# Design review: a minibinder for the Zn(II)-responsive regulator

Target, the Zn(II)-responsive regulator: MKIRDIDMSLKIGELAKKVSCSVLTIRYYEKEGLIPSPERTQGNYRLYNEDYIDRLKFILNCRTLNMNLSEIKQLLSYKDTPNQNCSSINHLVDSHIKIIKENINSQQKLIQQLLDIRRTCDGLCTVDKCGVLKEIGDYETKLAIT

Starting binder: MSAEEQREILREMDEEDLEDFFEEAKRMSRGNPRGERALRKIEREGSEAYAAFRAYLLRAIDQGDPAAFLEILQ

Backbone model:
């Protein structure tokens, strides 16, 4: 009756194109347990259906929010048990927001350091007299990366 | 994804996966002459092209040059 299951399946390269990620990434998510191992053809090709497309799109959206695989795995487990209370999901999202806020604060501090360095040059000097280059060169302990 | 995780996945890939990945790498390397040259050289290996591709990627990971590697694997 339902003939769509196997005949509608995709190989890994077709799936990768459909969701716009690499074959390597799909295999990584399988190995890490974010997606189930697929069924195989007689020719040993992996078969992926629409459920895989939907699950991969969810995972990729989580990645655009800078979630790591452990966080995504937790969200997937909650998604798979829909009667569960949302408090654990909210706590996980709140923890992620905190991490992002800490990163923003660090980037703002770096901006201020660069602005302070930039102020050492008014644009009227030659390179050999540039306060920017001198400040960067003389101040290794303040600048972790050049 | 860590370098060790990438190596493990590459070592586990069978020829069907490597074939699809090689075609993906060719698409991703358009406009990158070093990548295009490397993939053409690998393709000339004929029946051993996919083993050569795996070895090429493993060497790139070992050399610790993710910028060059990212142009092929993104």
């Amino acid at each position: 009756m339902k003939i769509r299951d196997i005949d509608m399946s995709l190989k890994i390269g077709e799936l990768a194109k459909k969701v716009s990620c690499s074959v390597l990434t799909i295999r990584y998510y399988e190995k890490e347990g974010l997606i189930p191992s697929p069924e195989r053809t007689q020719g040993n090709y992996r078969l992926y259906n629409e459920d895989y497309i939907d699950r991969l799109k969810f995972i990729l959206n989580c990645r655009t929010l800078n979630m790591n695989l452990s966080e995504i795995k937790q969200l997937l487990s909650y998604k798979d048990t829909p009667n569960q209370n949302c408090s654990s999901i909210n706590h996980l999202v709140d923890s992620h927001i905190k991490i992002i806020k800490e990163n923003i604060n660090s980037q703002q501090k770096l901006i201020q350091q660069l602005l302070d360095i930039r102020r050492t040059c008014d644009g009227l000097c030659t390179v050999d007299k540039c306060g920017v280059l001198k400040e960067i060169g003389d101040y290794e302990t303040k600048l972790a990366i050049t | 994804m860590s370098a060790e995780e990438q190596r493990e996945i590459l070592r586990e890939m069978d020829e069907e996966d490597l074939e699809d990945f090689f075609e993906e790498a060719k698409r991703m390397s358009r406009g990158n002459p070093r990548g295009e040259r490397a993939l053409r050289k690998i393709e000339r290996e004929g029946s051993e092209a996919y083993a050569a591709f795996r070895a090429y990627l493993l060497r790139a990971i070992d050399q610790g040059d993710p910028a060059a590697f990212l142009e092929i694997l993104q």

All structures and binding effects described here came from computation, not from measurement.

Step 1. Per the model, replacing binder methionine 1 with histidine moved binding neither up nor down from the starting design, the first incumbent. Histidine lay against target Leu24 and Tyr28 as methionine had, suggesting that either can cover this patch. Binder Glu5 lost its hold on Tyr28 at no apparent cost.

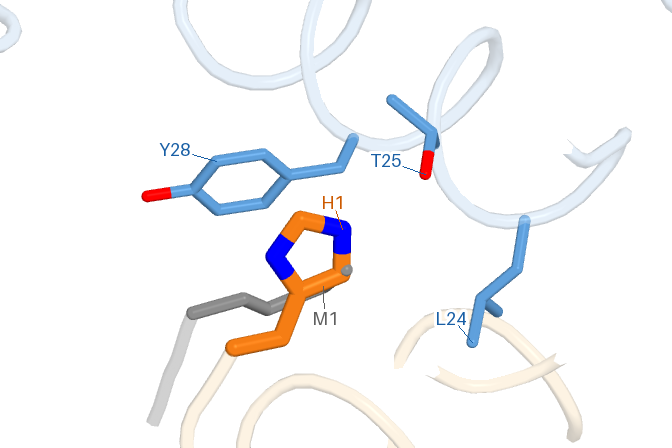
Methionine 1 (old, gray) to histidine (new, orange), with target Leu24, Thr25 and Tyr28 in blue. These views use one predicted model apiece and draw its polar contacts as dashes; the text counts only contacts that most of the models share.

Step 2. Changing binder isoleucine 9 to valine greatly improved predicted binding, and the variant became the incumbent. Valine, in the first helix, kept the contacts with target Leu24 and Tyr28 and added target Arg27, while the binder's own Arg27 came against target Lys17. A shorter hydrophobic side chain may have let the helix seat more closely.

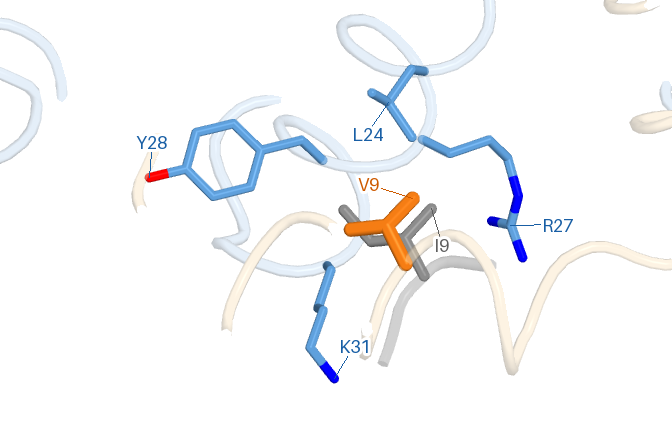
Isoleucine 9 to valine, with target Leu24, Arg27, Tyr28 and Lys31.

Step 3. With glutamate 24 changed to arginine, the binder was predicted to fall far short of the incumbent. Glutamate, in the second helix, had rested on target Ser22 and hydrogen-bonded to the Val23 backbone. Arginine found no lasting partner, and binder Asp20 lost target Ile12 and Gly13. Val23 lies at the start of a helix, where exposed backbone NH groups probably welcome a carboxylate and disfavor a positive charge.

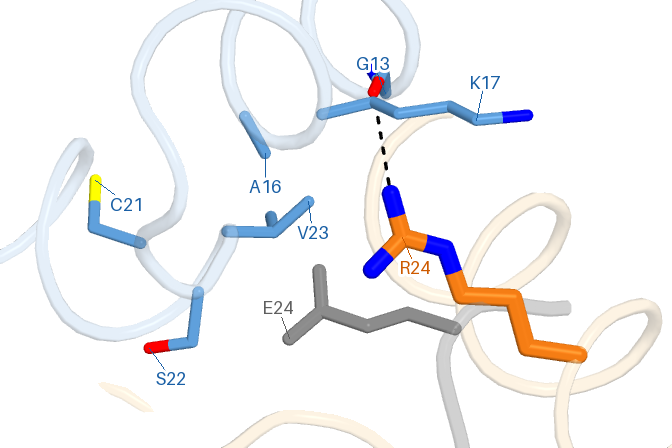
Glutamate 24 to arginine, with target Lys17, Cys21, Ser22 and Val23.

Step 4. Changing binder glutamate 5 to tryptophan, leucine 10 to methionine and isoleucine 72 to alanine produced much looser predicted binding than the incumbent's. Glu5 had hydrogen-bonded to target Tyr28, Leu10 had leaned on Leu24, and Ile72 had grazed Ser22 and Leu24. The variant could not be placed reliably, and no single replacement could be blamed.

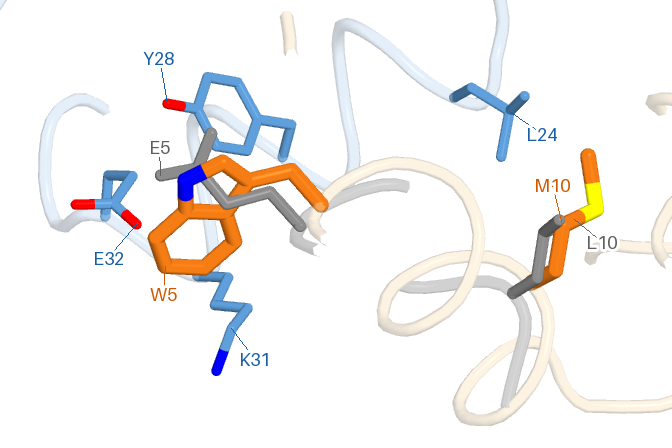
Glutamate 5 to tryptophan and leucine 10 to methionine, with target Leu24, Tyr28 and Glu32.

Step 5. The effect of binder aspartate 14 to tryptophan was a large drop in modelled engagement against the incumbent. From the loop between the first two helices, aspartate had formed salt bridges with target Arg40 and Arg46. Tryptophan offered bulk without charge, and no dependable complex emerged.

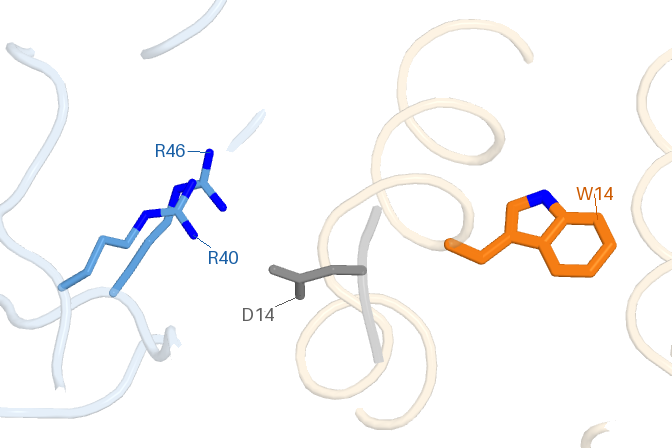
Aspartate 14 to tryptophan, with target Arg40 and Arg46.

Step 6. Per the model, binder aspartate 14 to serine moved binding far below the incumbent's, again with no trustworthy arrangement. Since a small polar residue fared as poorly as a large aromatic one, the likely cause was the missing negative charge beside target Arg40 and Arg46.

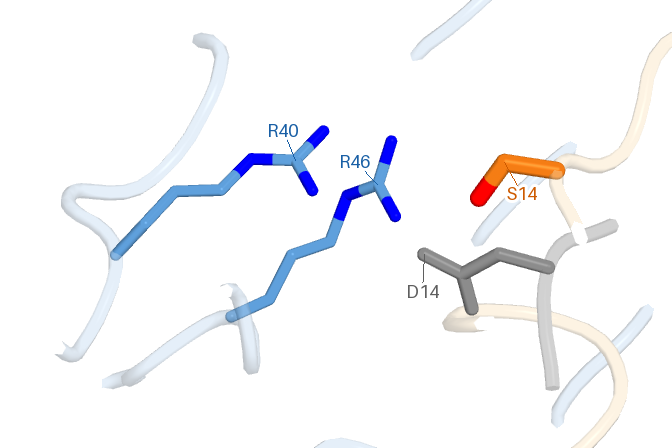
Aspartate 14 to serine, with target Arg40 and Arg46.

Step 7. Changing binder glutamate 5 to glutamine did essentially nothing to predicted binding, and the incumbent stayed. The amide preserved the packing and hydrogen bond with target Tyr28. It also removed a negative charge near target Glu32, a repulsion that seems to have mattered little.

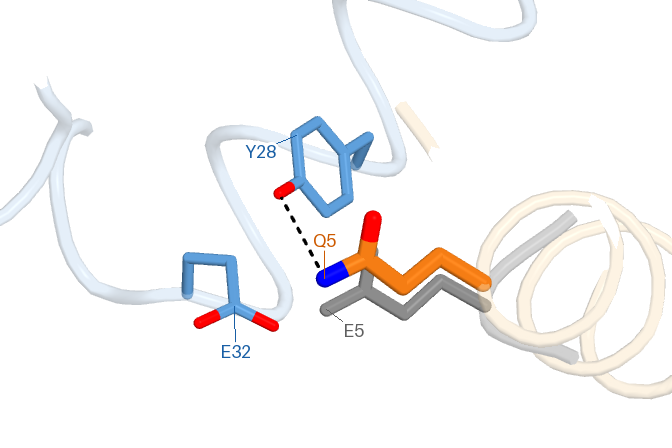
Glutamate 5 to glutamine, with target Tyr28 and Glu32.

Step 8. With arginine 27 changed to leucine, the binder roughly matched the incumbent in the model. This second-helix arginine had lain against target Lys17 despite their like charges, whereas leucine only brushed it. Lost packing may have offset the relief from repulsion.

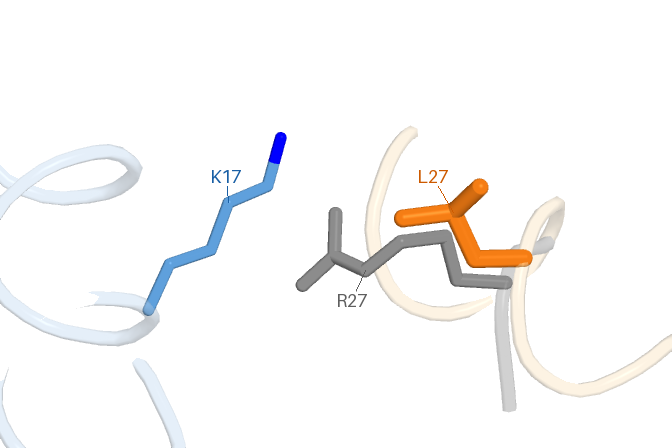
Binder arginine 27 to leucine, with target Lys17.

Step 9. Binder methionine 13 to tryptophan, aspartate 14 to tryptophan and phenylalanine 21 to leucine together produced far looser computed binding than the incumbent's. Met13 and Phe21 had covered target Val23 and Leu24, but the new arrangement was uncertain. Losing Asp14 could have sufficed, as in step 5, so little was learned about the other replacements.

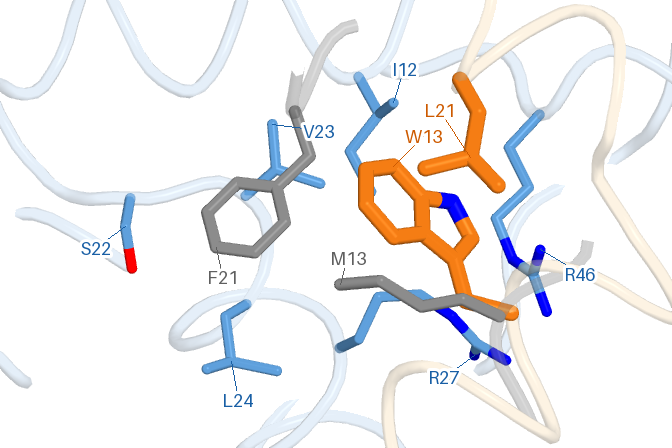
Methionine 13 to tryptophan and phenylalanine 21 to leucine, with target Val23, Leu24 and Arg27.

Step 10. The joint effect of binder methionine 1 to glutamine, glutamate 5 to glutamine and glutamate 16 to serine was predicted engagement far below the incumbent's. No reliable complex formed. Met1 had covered target Leu24 and Tyr28, while Glu16 had lain on Tyr45 and held Arg46 through a salt bridge and a backbone hydrogen bond. Gln5 had been harmless alone, which pointed to the other replacements or the combination.

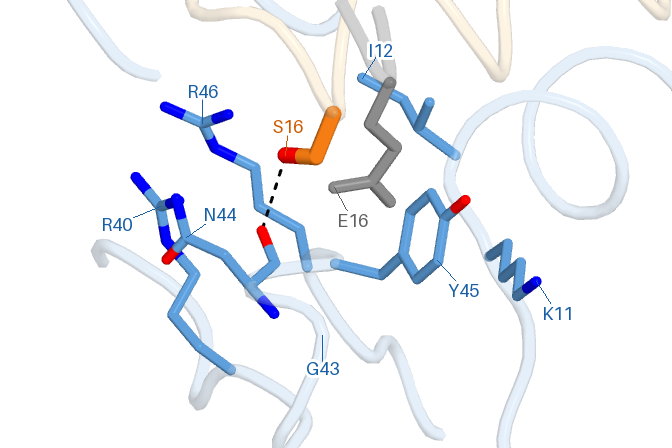
Glutamate 16 to serine, with target Asn44, Tyr45 and Arg46.

Step 11. Per the model, binder methionine 13 to glutamine, glutamate 19 to arginine and arginine 27 to lysine sent binding sharply downward from the incumbent. The set made the residue over target Val23 and Leu24 polar, reversed a charge at the fringe of Tyr45, and kept a positive charge by Lys17. With no credible placement, the cause remained unresolved.

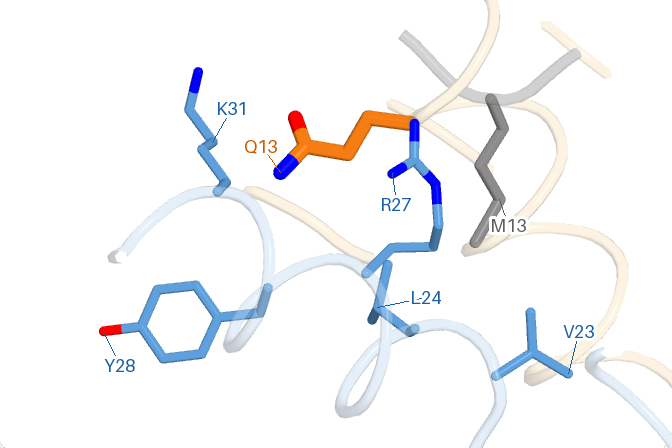
Methionine 13 to glutamine, with the variant laid onto the earlier design's pose, beside target Val23, Leu24 and Arg27.

Step 12. Changing binder glutamate 16 to glutamine left predicted binding about level with the incumbent's. Glutamine stayed on target Tyr45 but gave up the salt bridge and hydrogen bond to Arg46. This charge seemed dispensable, perhaps because binder Asp14 and Asp17 already served that arginine.

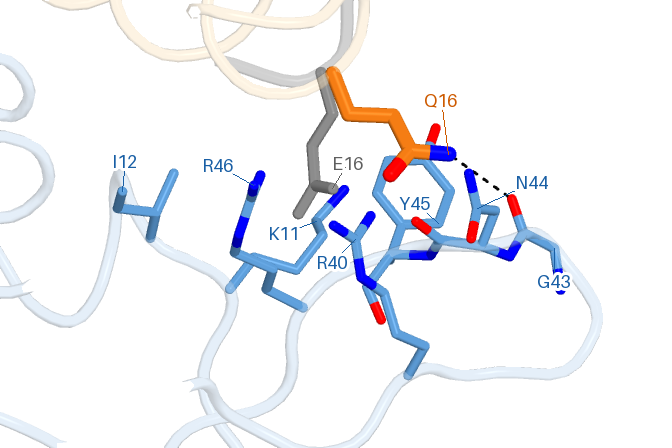
Glutamate 16 to glutamine, with target Arg40, Tyr45 and Arg46.

Step 13. With methionine 13 changed to tryptophan, the binder was predicted to underperform the incumbent. This loop residue kept target Leu24 but traded Val23 for target Arg27, and the whole binder shifted. Binder Glu5 left Tyr28 for a salt bridge with Arg63, while binder Met1 reached Thr25 and Gln6 reached Leu24. The indole was probably too bulky for the original seating.

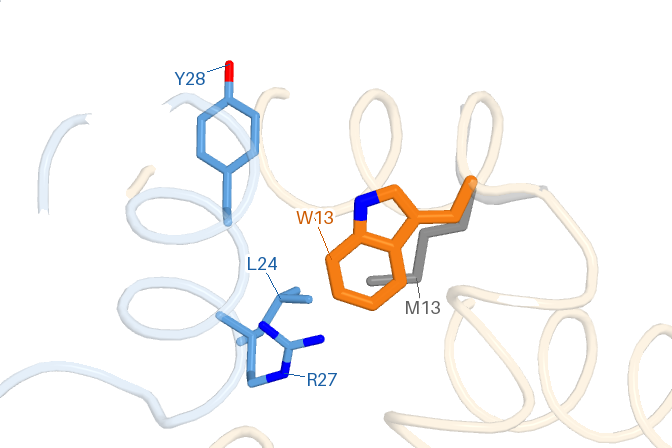
Methionine 13 to tryptophan, with the old binder laid onto the new pose, beside target Leu24, Arg27 and Tyr28.

Step 14. Binder glutamate 16 to tryptophan, aspartate 17 to tyrosine and phenylalanine 21 to tryptophan produced much looser predicted binding than the incumbent's, with no convincing placement. The set removed Asp17's salt bridges to target Arg27 and Arg46, along with Glu16's to Arg46, and enlarged the ring over Val23 and Leu24. Lost charge and crowding were both plausible causes.

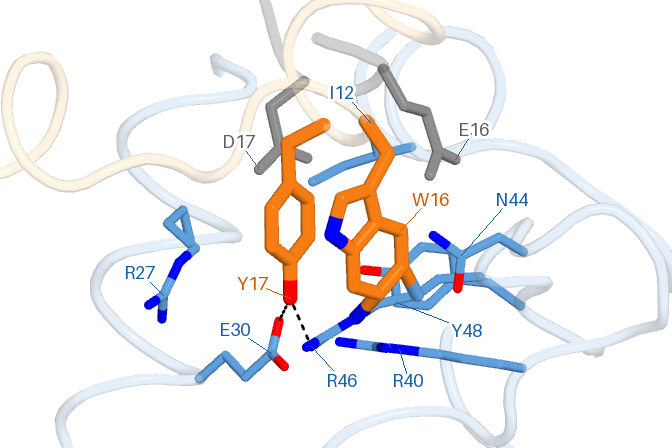
Glutamate 16 to tryptophan and aspartate 17 to tyrosine, with target Arg27, Arg40 and Arg46.

Step 15. The effect of binder leucine 10 to isoleucine was modelled engagement comparable to the incumbent's. Leucine had rested on target Leu24 and isoleucine hardly reached it, suggesting that this first-helix contact contributed little.

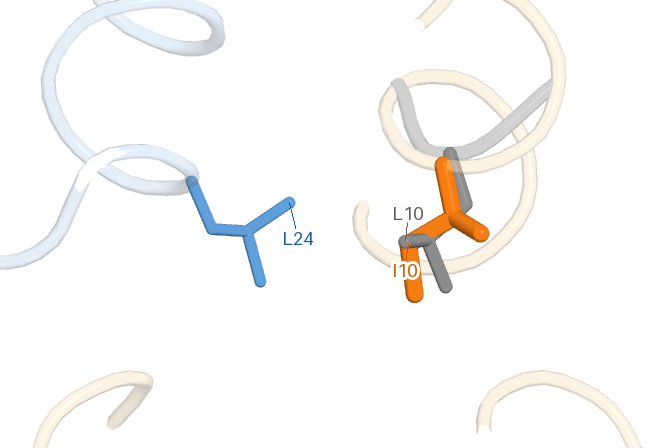
Leucine 10 to isoleucine, with target Leu24.

Step 16. Per the model, binder glutamate 5 to glutamine, aspartate 20 to alanine and arginine 27 to glutamate moved binding upward, giving a new incumbent. Gln5 stayed on target Tyr28 without the hydrogen bond. Ala20 gave up aspartate's packing on target Ile12 and Gly13 and its hydrogen bond to the Gly13 backbone, while binder Glu16 gained Ile12. Glu27 made no persistent contact, though it ended the like-charge pairing with target Lys17. The contacts did not clearly explain the gain, and no replacement could be credited alone.

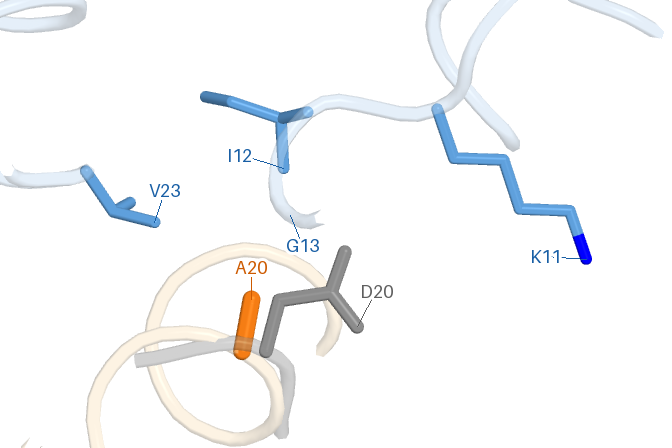
Aspartate 20 to alanine, with target Ile12, Gly13 and Val23.

Step 17. Changing binder methionine 13 to phenylalanine improved predicted binding over the incumbent, and was kept. The ring retained target Val23 and Leu24 and added target Arg27. Tryptophan had reached that arginine only while losing Val23, so phenylalanine appeared to be the better size for the site.

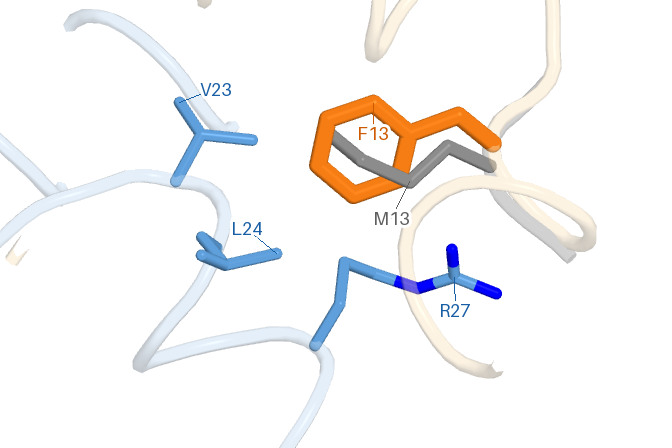
Methionine 13 to phenylalanine, with target Val23, Leu24 and Arg27.

That last variant was the best overall, with a confidently modelled interface and far better predicted binding than the start. It carried Gln5, Val9, Phe13, Ala20 and Glu27, the last now forming a salt bridge with target Lys17.

Final binder: MSAEQQREVLREFDEEDLEAFFEEAKEMSRGNPRGERALRKIEREGSEAYAAFRAYLLRAIDQGDPAAFLEILQ

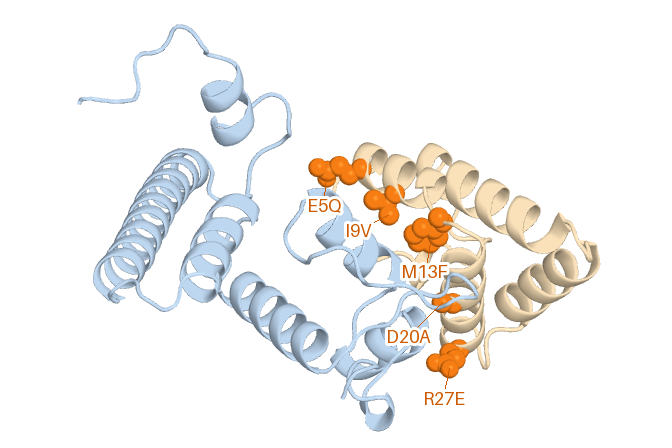
The final complex, with the target pale blue, the binder pale orange and the side chains that differ from the start as orange spheres.

The predictions favored closely fitted hydrophobic side chains over target Val23, Leu24 and Tyr28: valine at binder position 9 and phenylalanine at 13, both also reaching target Arg27. Binder Phe21 completed that cover, though it was never varied alone.

Around this patch they favored acids. Binder Asp14 paired with target Arg40 and Arg46, and binder Glu24 met the Val23 backbone. Binder Asp17, facing target Arg27 and Arg46, and Glu12, facing Lys31, also held salt bridges but were not tested singly. Binder positions 1, 5, 10, 16 and 27 each tolerated a single replacement, and Ala20 with Glu27 was favored only as part of a set.

The predictions argued against removing the charge at binder position 14, placing arginine at 24, or enlarging 13 to tryptophan.